# Editing a minibinder against a ribosomal RNA methyltransferase domain protein

The target is a bacterial ribosomal RNA adenine methylase transferase N-terminal domain-containing protein, possibly just one domain of it.

Target sequence: MQVQADTSLGTKLFLLRALKNPLRLGAVAPSSRHLGALLARYTIVDDFSPIIELGGGTGALTRALINTGLDPKLLYVIELDPALAAYLKSALPQVNVIHGNAAELDQILPPEVIGKVHRVVSGLPMINIPESIQRKVLESCFKIMAPGGAYLQYTYSPRSSIDAKAYNLKKKRLGTIFRNLPPATVWEYTKAV

Starting minibinder, with 63 residues and three helices: MTKEEARQKLDEIAQGDKMAAMQPLMAKVREEGVDSLTDEELALGDAIKKLHEEIERILPILA

The predicted pose of the binder on its target:
Amino acid sequence: MQVQADTSLGTKLFLLRALKNPLRLGAVAPSSRHLGALLARYTIVDDFSPIIELGGGTGALTRALINTGLDPKLLYVIELDPALAAYLKSALPQVNVIHGNAAELDQILPPEVIGKVHRVVSGLPMINIPESIQRKVLESCFKIMAPGGAYLQYTYSPRSSIDAKAYNLKKKRLGTIFRNLPPATVWEYTKAV
Amino acid sequence: MTKEEARQKLDEIAQGDKMAAMQPLMAKVREEGVDSLTDEELALGDAIKKLHEEIERILPILA
Repeated sequence: MQVQADTSLGTKLFLLRALKNPLRLGAVAPSSRHLGALLARYTIVDDFSPIIELGGGTGALTRALINTGLDPKLLYVIELDPALAAYLKSALPQVNVIHGNAAELDQILPPEVIGKVHRVVSGLPMINIPESIQRKVLESCFKIMAPGGAYLQYTYSPRSSIDAKAYNLKKKRLGTIFRNLPPATVWEYTKAV
Repeated sequence: MTKEEARQKLDEIAQGDKMAAMQPLMAKVREEGVDSLTDEELALGDAIKKLHEEIERILPILA
């Protein structure tokens, strides 16, 4: 009987393809409420500044931020996938959902938001994104942030997913959620002086 | 199915325990290789594969 072996091969091929193309599957949510709470702690710095979330997916982090008391009108969620963006607009109508490219934030954000953002939080799978695209995304983020703003990224590896020196950034580990297997780590990136 | 039914189904999939476990599973595959997965992890991978196929069927309805 080969049913179990055939299922295993198909599953392994699926997982290997997902590593190469982390499309909609990679956009589907962080792994735990503990990771969401940690990200929210470092993302919400006051009760009036706009916040940018990159790669909203199905809204798990978005909902976690709102559940900690963030005014949803302050949250701008950037989603490249038109179907996911449409879903988020319907599911979270009080949040500012923008179907757009994170490399083009200055073109897609309302002008009154530019220069007032202190935190960008990213659910983008940066470890799987080519360096040239990482650069465009990071440059876009820092272009629209207030001086001293920070880019926050989580990863399931002990190493950061972004080579900070390549982009003239400093990195700082904000925390690790050891309850995950593997542990999840949140990284803060700021401009080097 | 209707747009509302598709939205509700996506909510169920996105909030399910199996999709929540997808990121840690993929991290293990990346770092240790797909052949490192236990039978239980492979069963989880298969469940995620089926949910992915369902997501691909319903997302166009929402667009």

The target's site includes a hydrophobic helical surface bearing Phe14, Leu15 and Leu19, another helix bearing Tyr87, and loops carrying Leu25 and Tyr156. Its Lys12, Arg24 and Arg63 supply positive charges.

All structures and binding effects described here come from computation, not measurement. Each round edits the baseline, the best binder so far.

## Round 1: Leucine in place of Gln23, methionine in place of Ala63

Predicted affinity increases. In the binder's second helix, Leu23 keeps glutamine's contact with target Tyr156 and adds target Ala29, although neighboring binder Pro24 loses Tyr156. At the binder's end, Met63 reaches target Pro82 as well as Ala83. Both edits plausibly bury more nonpolar surface, and both enter the baseline.

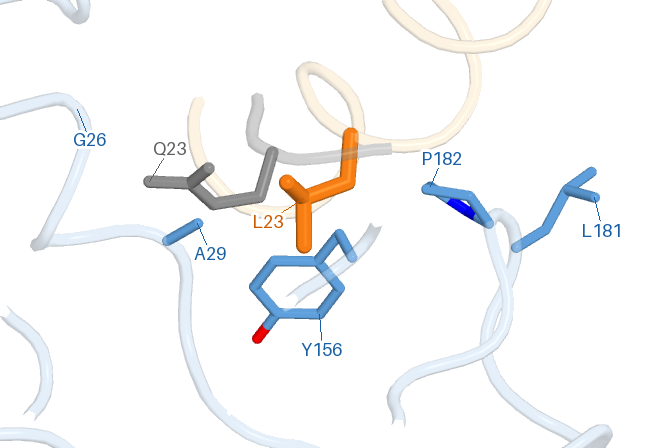
Leucine (orange) in place of Gln23 (gray), with target residues including Ala29 and Tyr156 in blue. Dashes in these pictures mark polar contacts in a single prediction; the text counts only contacts that most of the models share.

## Round 2: Glutamine in place of Leu23, lysine in place of Pro24

This pair is predicted to be severely damaging. Binder Gln23 retains target Tyr156 but loses Ala29, and Lys24 finds no steady partner where proline rested against target Leu181. Contacts also shift elsewhere, including losses at target Thr58 and Tyr87, suggesting that the binder sits differently. The baseline stands.

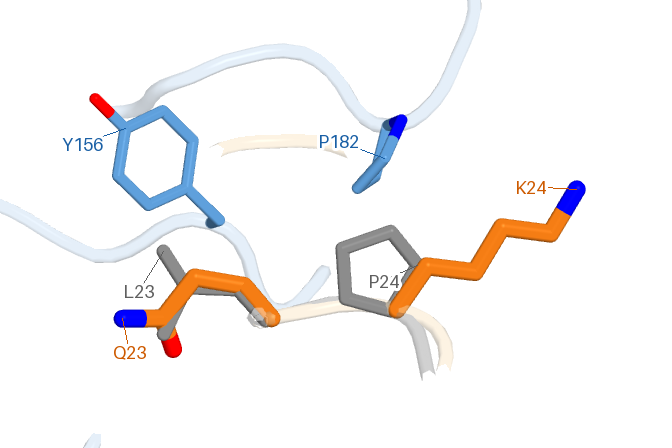
Glutamine and lysine at binder positions 23 and 24 near target Tyr156 and Pro182, with the old binder overlaid on the new pose.

## Round 3: Lysine in place of Pro24, serine in place of Asp46

These edits are expected to hurt greatly and are dropped. In the baseline, Pro24 touches target Leu181, and third-helix Asp46 hydrogen-bonds to target Thr11. Serine may be too short for that bond, but the variant cannot be placed reliably, so its contacts are unknown.

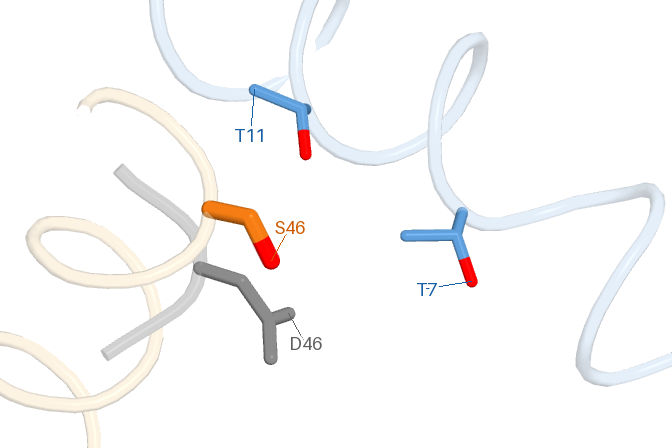
Serine in place of Asp46, beside target Thr7 and Thr11.

## Round 4: Glutamate in place of both Asp11 and Arg30

The result is computed to be strongly unfavorable, with no dependable binding geometry, and neither edit stays. Binder Asp11 hydrogen-bonds to target Tyr87, while Arg30 lies against target Leu19. Lengthening the first could misalign its bond, and replacing the second reverses a charge and shortens the side chain.

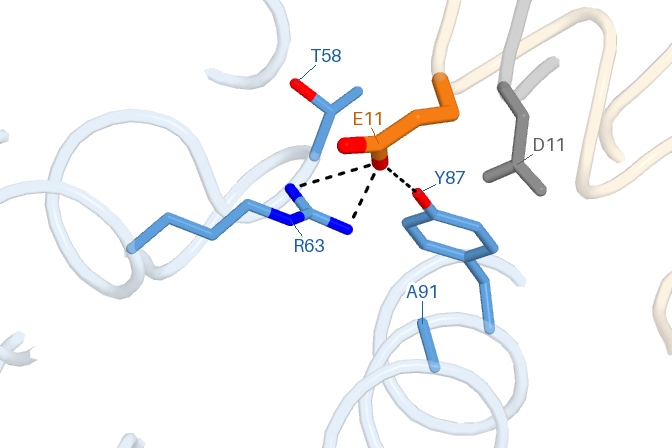
Glutamate in place of Asp11, near target Arg63 and Tyr87.

## Round 5: Tryptophan in place of Met22, phenylalanine in place of His52

Predicted affinity decreases sharply, leaving the baseline unchanged. Binder Met22 only grazes target Gly26 and Ala29, and His52 meets target Phe14 and Leu23. The variant's placement is uncertain, so crowding by tryptophan and loss of histidine's polarity are only possible explanations.

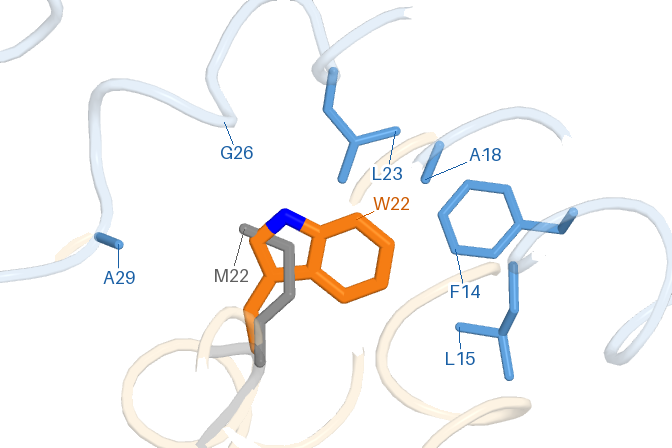
Tryptophan in place of Met22, overlaid on the earlier pose near target Phe14, Gly26 and Ala29.

## Round 6: Threonine in place of His52, lysine in place of Glu56

This third-helix pair is predicted to be very damaging and is discarded. No convincing complex emerges. Threonine may fall short of target Phe14 and Leu23, while lysine puts a like charge where Glu56 forms a salt bridge with target Arg24.

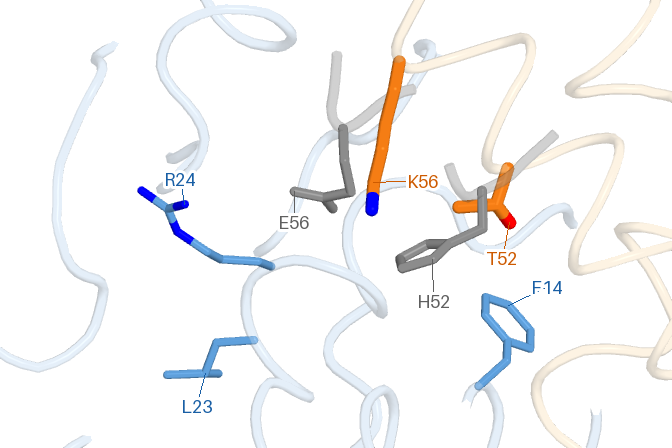
Threonine and lysine at binder positions 52 and 56, with target Phe14, Leu23 and Arg24.

## Round 7: Methionine in place of Arg30, isoleucine in place of Val34

The edits are expected to hurt. Binder Met30 keeps target Leu19 and adds Ile127, and loop residue Ile34 touches target Lys12, Leu15 and Leu16 just as valine does. Binder Leu23 loses target Ala29, but other contacts appear, so the cause is unclear. Neither edit is kept.

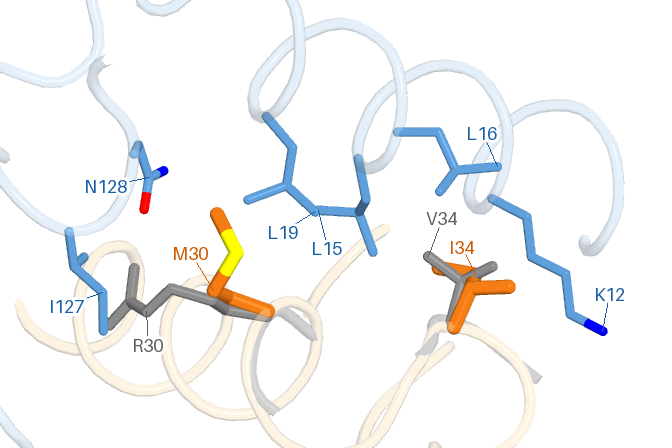
Methionine and isoleucine at binder positions 30 and 34 near target Leu15, Leu19 and Ile127, with the old binder overlaid on the new pose.

## Round 8: Tyrosine in place of Ala14, lysine in place of Pro24

This pair is predicted to be highly advantageous. First-helix Ala14 touches only target Thr58, whereas tyrosine also lies against target Tyr87 and hydrogen-bonds to the backbone of target Arg24. Binder Lys24 merely brushes target Leu181 and Pro182. Elsewhere, binder Gln15 gains target Arg63, and binder Leu23 loses target Ala29.

Tyrosine's ring and hydroxyl offer the likelier explanation, since Lys24 appears in two earlier unfavorable pairs, but neither edit is tested alone. Both join the baseline.

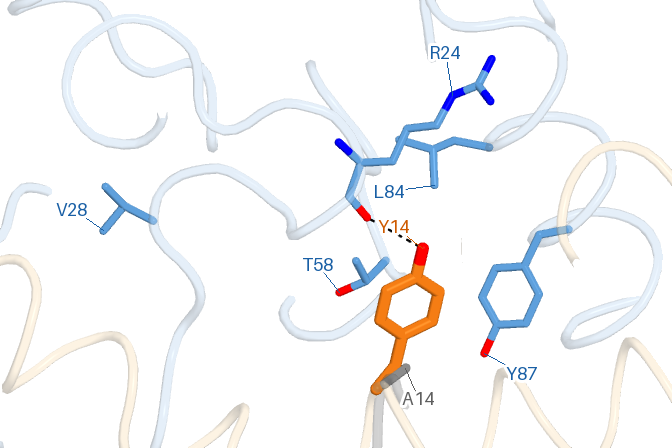
Tyrosine in place of Ala14, among target Arg24, Thr58 and Tyr87.

## Round 9: Glutamine in place of Leu23, serine in place of Asp46

Predicted affinity decreases. Binder position 23 trades packing against target Tyr156 and Pro182 for a backbone hydrogen bond to target Gly26 and contacts with target Ala27 and Ser31. Binder Ser46 loses aspartate's bond to target Thr11. The gains apparently fail to repay the losses, and the baseline holds.

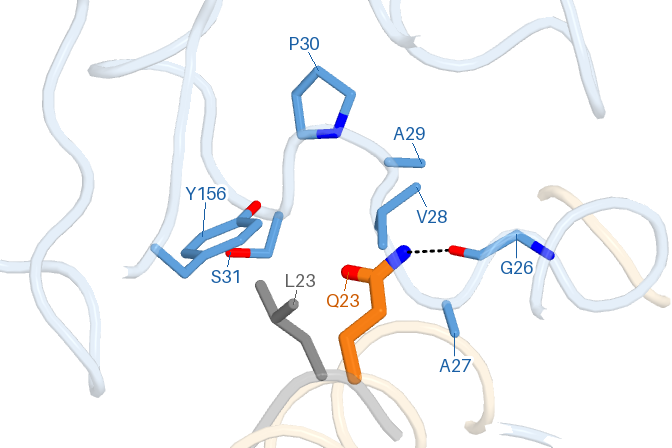
Glutamine in place of binder Leu23, near target Gly26, Ser31 and Tyr156.

## Round 10: Arginine in place of Lys49, lysine in place of Leu62

These third-helix edits are computed to be very unfavorable and are set aside. Binder Lys49 rests on target Gly10 and Phe14, and Leu62 on target Tyr87. Arginine's broader tip or lysine's added charge could disturb this packing, though there is no reliable structure to check.

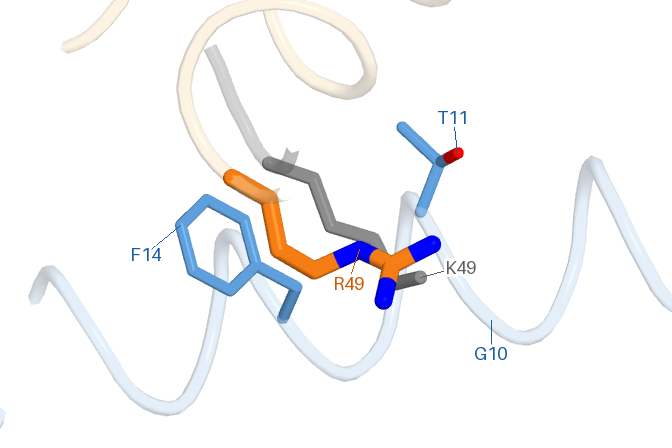
Arginine in place of Lys49, overlaid on the earlier pose beside target Gly10 and Phe14.

## Round 11: Tyrosine in place of Arg7, lysine in place of Ile48

Predicted affinity falls steeply, and the baseline stays. Binder Arg7 stretches along target Tyr87, Ser90 and Ala91, while Ile48 meets target Phe14 and Leu25. The new arrangement is unresolved, but a rigid ring may fit poorly, and burying lysine's charge is generally costly.

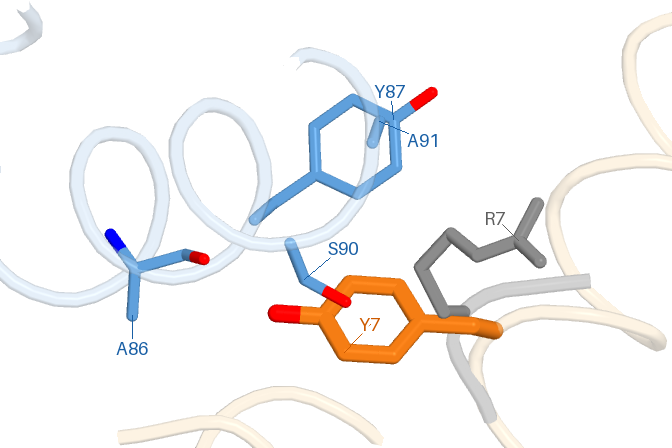
Tyrosine in place of Arg7, overlaid on the earlier pose near target Tyr87 and Ser90.

## Round 12: Threonine in place of Leu10, asparagine in place of His52

The pair is expected to hurt badly and is not retained. Binder Leu10 contacts target Tyr87, and His52 contacts target Phe14, Leu23 and Leu25. Smaller polar side chains may leave both patches poorly covered, although the variant gives no trustworthy contacts.

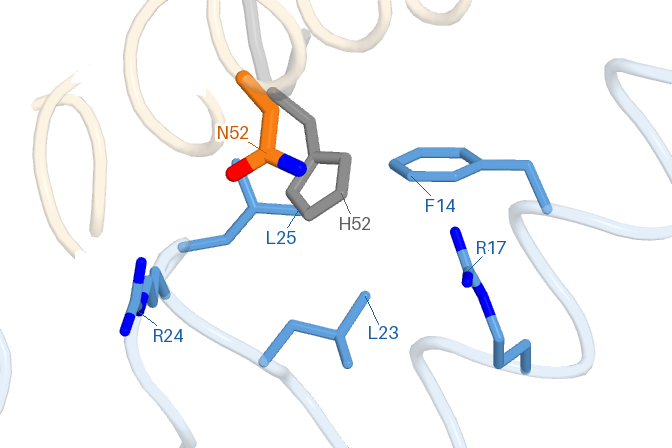
Asparagine in place of His52, overlaid on the earlier pose near target Phe14, Leu23 and Leu25.

## Round 13: Asparagine in place of Gln15, isoleucine in place of Val34

This combination is computed to be unfavorable. Binder Asn15, one carbon shorter, loses target Arg63, while Ile34 again preserves valine's partners. Some packing against target Tyr87, Tyr156 and Leu25 also disappears. Either edit could be responsible, and both are dropped.

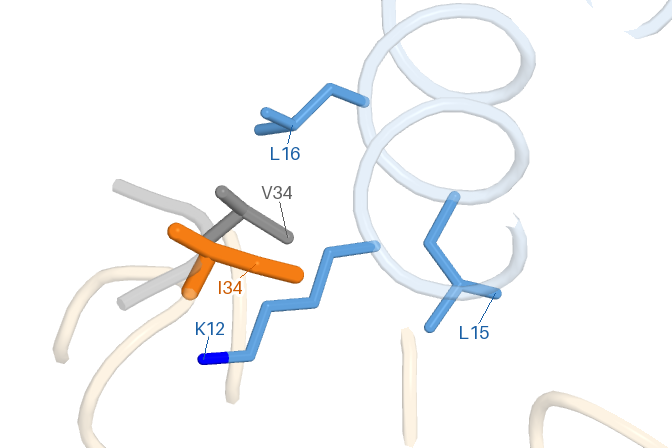
Isoleucine in place of Val34, against target Lys12, Leu15 and Leu16.

## Round 14: Lysine in place of Leu42, phenylalanine in place of Ile48

The edits are predicted to be severely damaging, with no credible bound arrangement, so the baseline remains. Binder Leu42 lies against target Lys12, which another lysine could repel. Phenylalanine may be too bulky for isoleucine's space beside target Phe14 and Leu25.

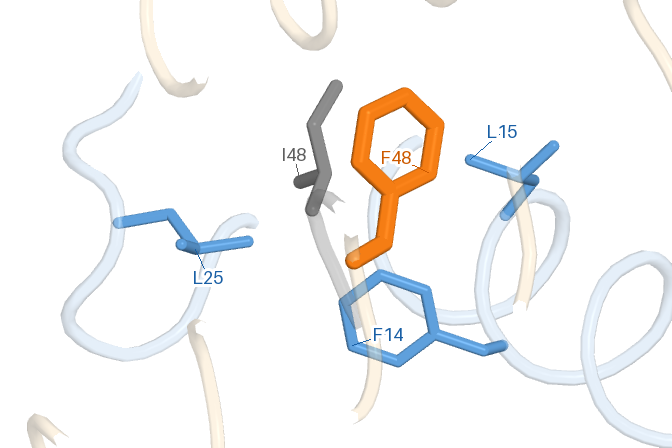
Phenylalanine in place of Ile48, overlaid on the earlier pose near target Phe14 and Leu25.

## Round 15: Threonine in place of Ala47, glutamate in place of Leu62

A large decrease in affinity is predicted, and neither edit carries forward. Binder Ala47 has no steady target partner, while Leu62 leans on target Tyr87. The variant's placement is doubtful, but glutamate may suit that ring poorly, and branched threonine could weaken the third helix.

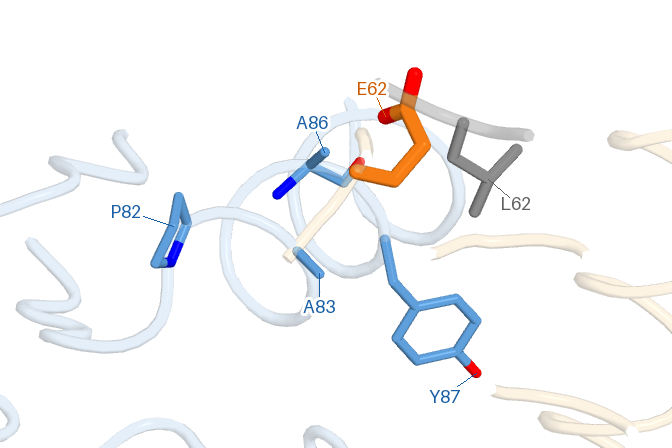
Glutamate in place of Leu62, overlaid on the earlier pose near target Ala83 and Tyr87.

## Round 16: Methionine in place of Leu23, proline in place of Leu37

This pair is expected to hurt greatly and is rejected. Binder Leu23 contacts target Tyr156 and Pro182, whereas Leu37 scarcely reaches target Leu15. Methionine preserves nonpolar character, and proline might distort the binder's loop, but without a dependable complex the cause stays open.

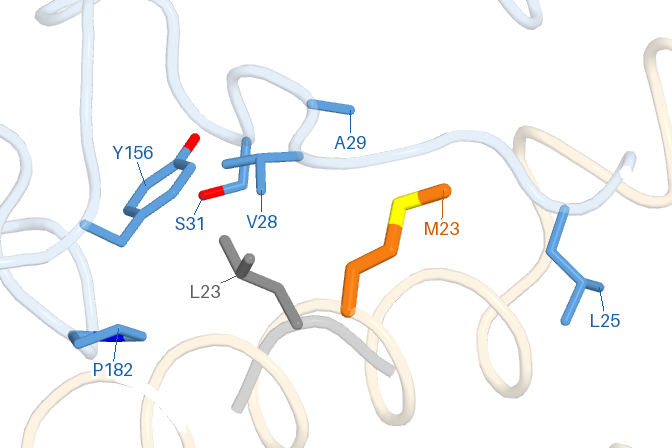
Methionine in place of binder Leu23, overlaid on the earlier pose near target Tyr156 and Pro182.

## Round 17: Phenylalanine in place of Leu25, tyrosine in place of Leu42

The outcome is computed to be strongly unfavorable, and the baseline is kept. Binder Leu25 and Leu42 touch target Leu15 and Lys12, respectively. Larger rings may crowd that target helix, though the new contacts cannot be assigned with confidence.

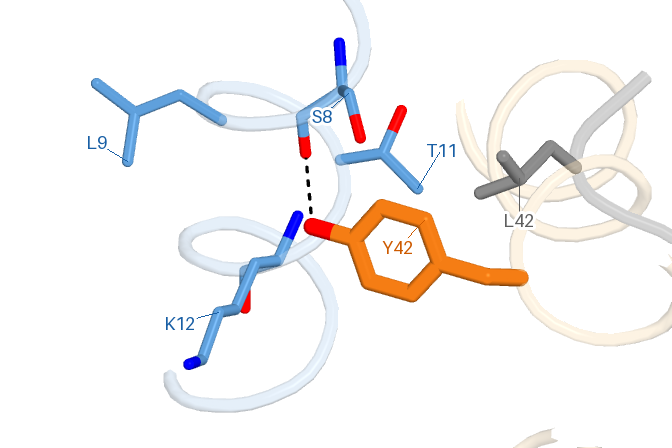
Tyrosine in place of Leu42, near target Thr11 and Lys12.

## The resulting design

The best design comes from round 8 and carries Tyr14, Leu23, Lys24 and Met63. Its interface is modelled confidently, and it is predicted to be far more favorable than the start.

Final sequence: MTKEEARQKLDEIYQGDKMAAMLKLMAKVREEGVDSLTDEELALGDAIKKLHEEIERILPILM

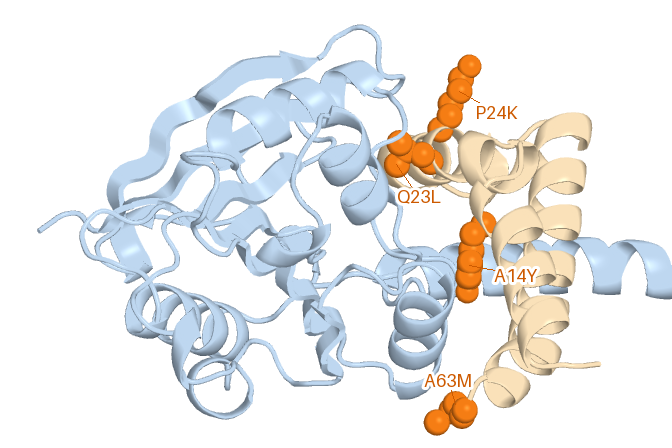
The final complex, with the target pale blue, the binder pale orange and side chains that differ from the start as orange spheres.

## What this target wants from a binder

The predictions favor close packing on the target's hydrophobic patches. Binder Leu25, Met26 and Val34 supply nonpolar side chains around target Leu15, while Ile48 and the His52 ring cover target Phe14 and Leu25. Binder Arg7, Leu10, Leu59 and Leu62 surround target Tyr87, joined by a tyrosine at position 14 that both packs and hydrogen-bonds. Nonpolar residues at binder positions 23 and 63 extend this surface.

The favored design also keeps acidic partners: binder Asp11, Asp35 and Glu56 pair with target Arg63, Lys12 and Arg24, respectively, and binder Asp46 bonds to target Thr11.

Because every edit comes in a pair, individual preferences remain inferences. With that caution, the predictions favor avoiding charge at binder positions 42, 48 and 62, shorter side chains at 10, 15, 46 and 52, large rings at 22, 25, 42 and 48, and charge reversal at 56.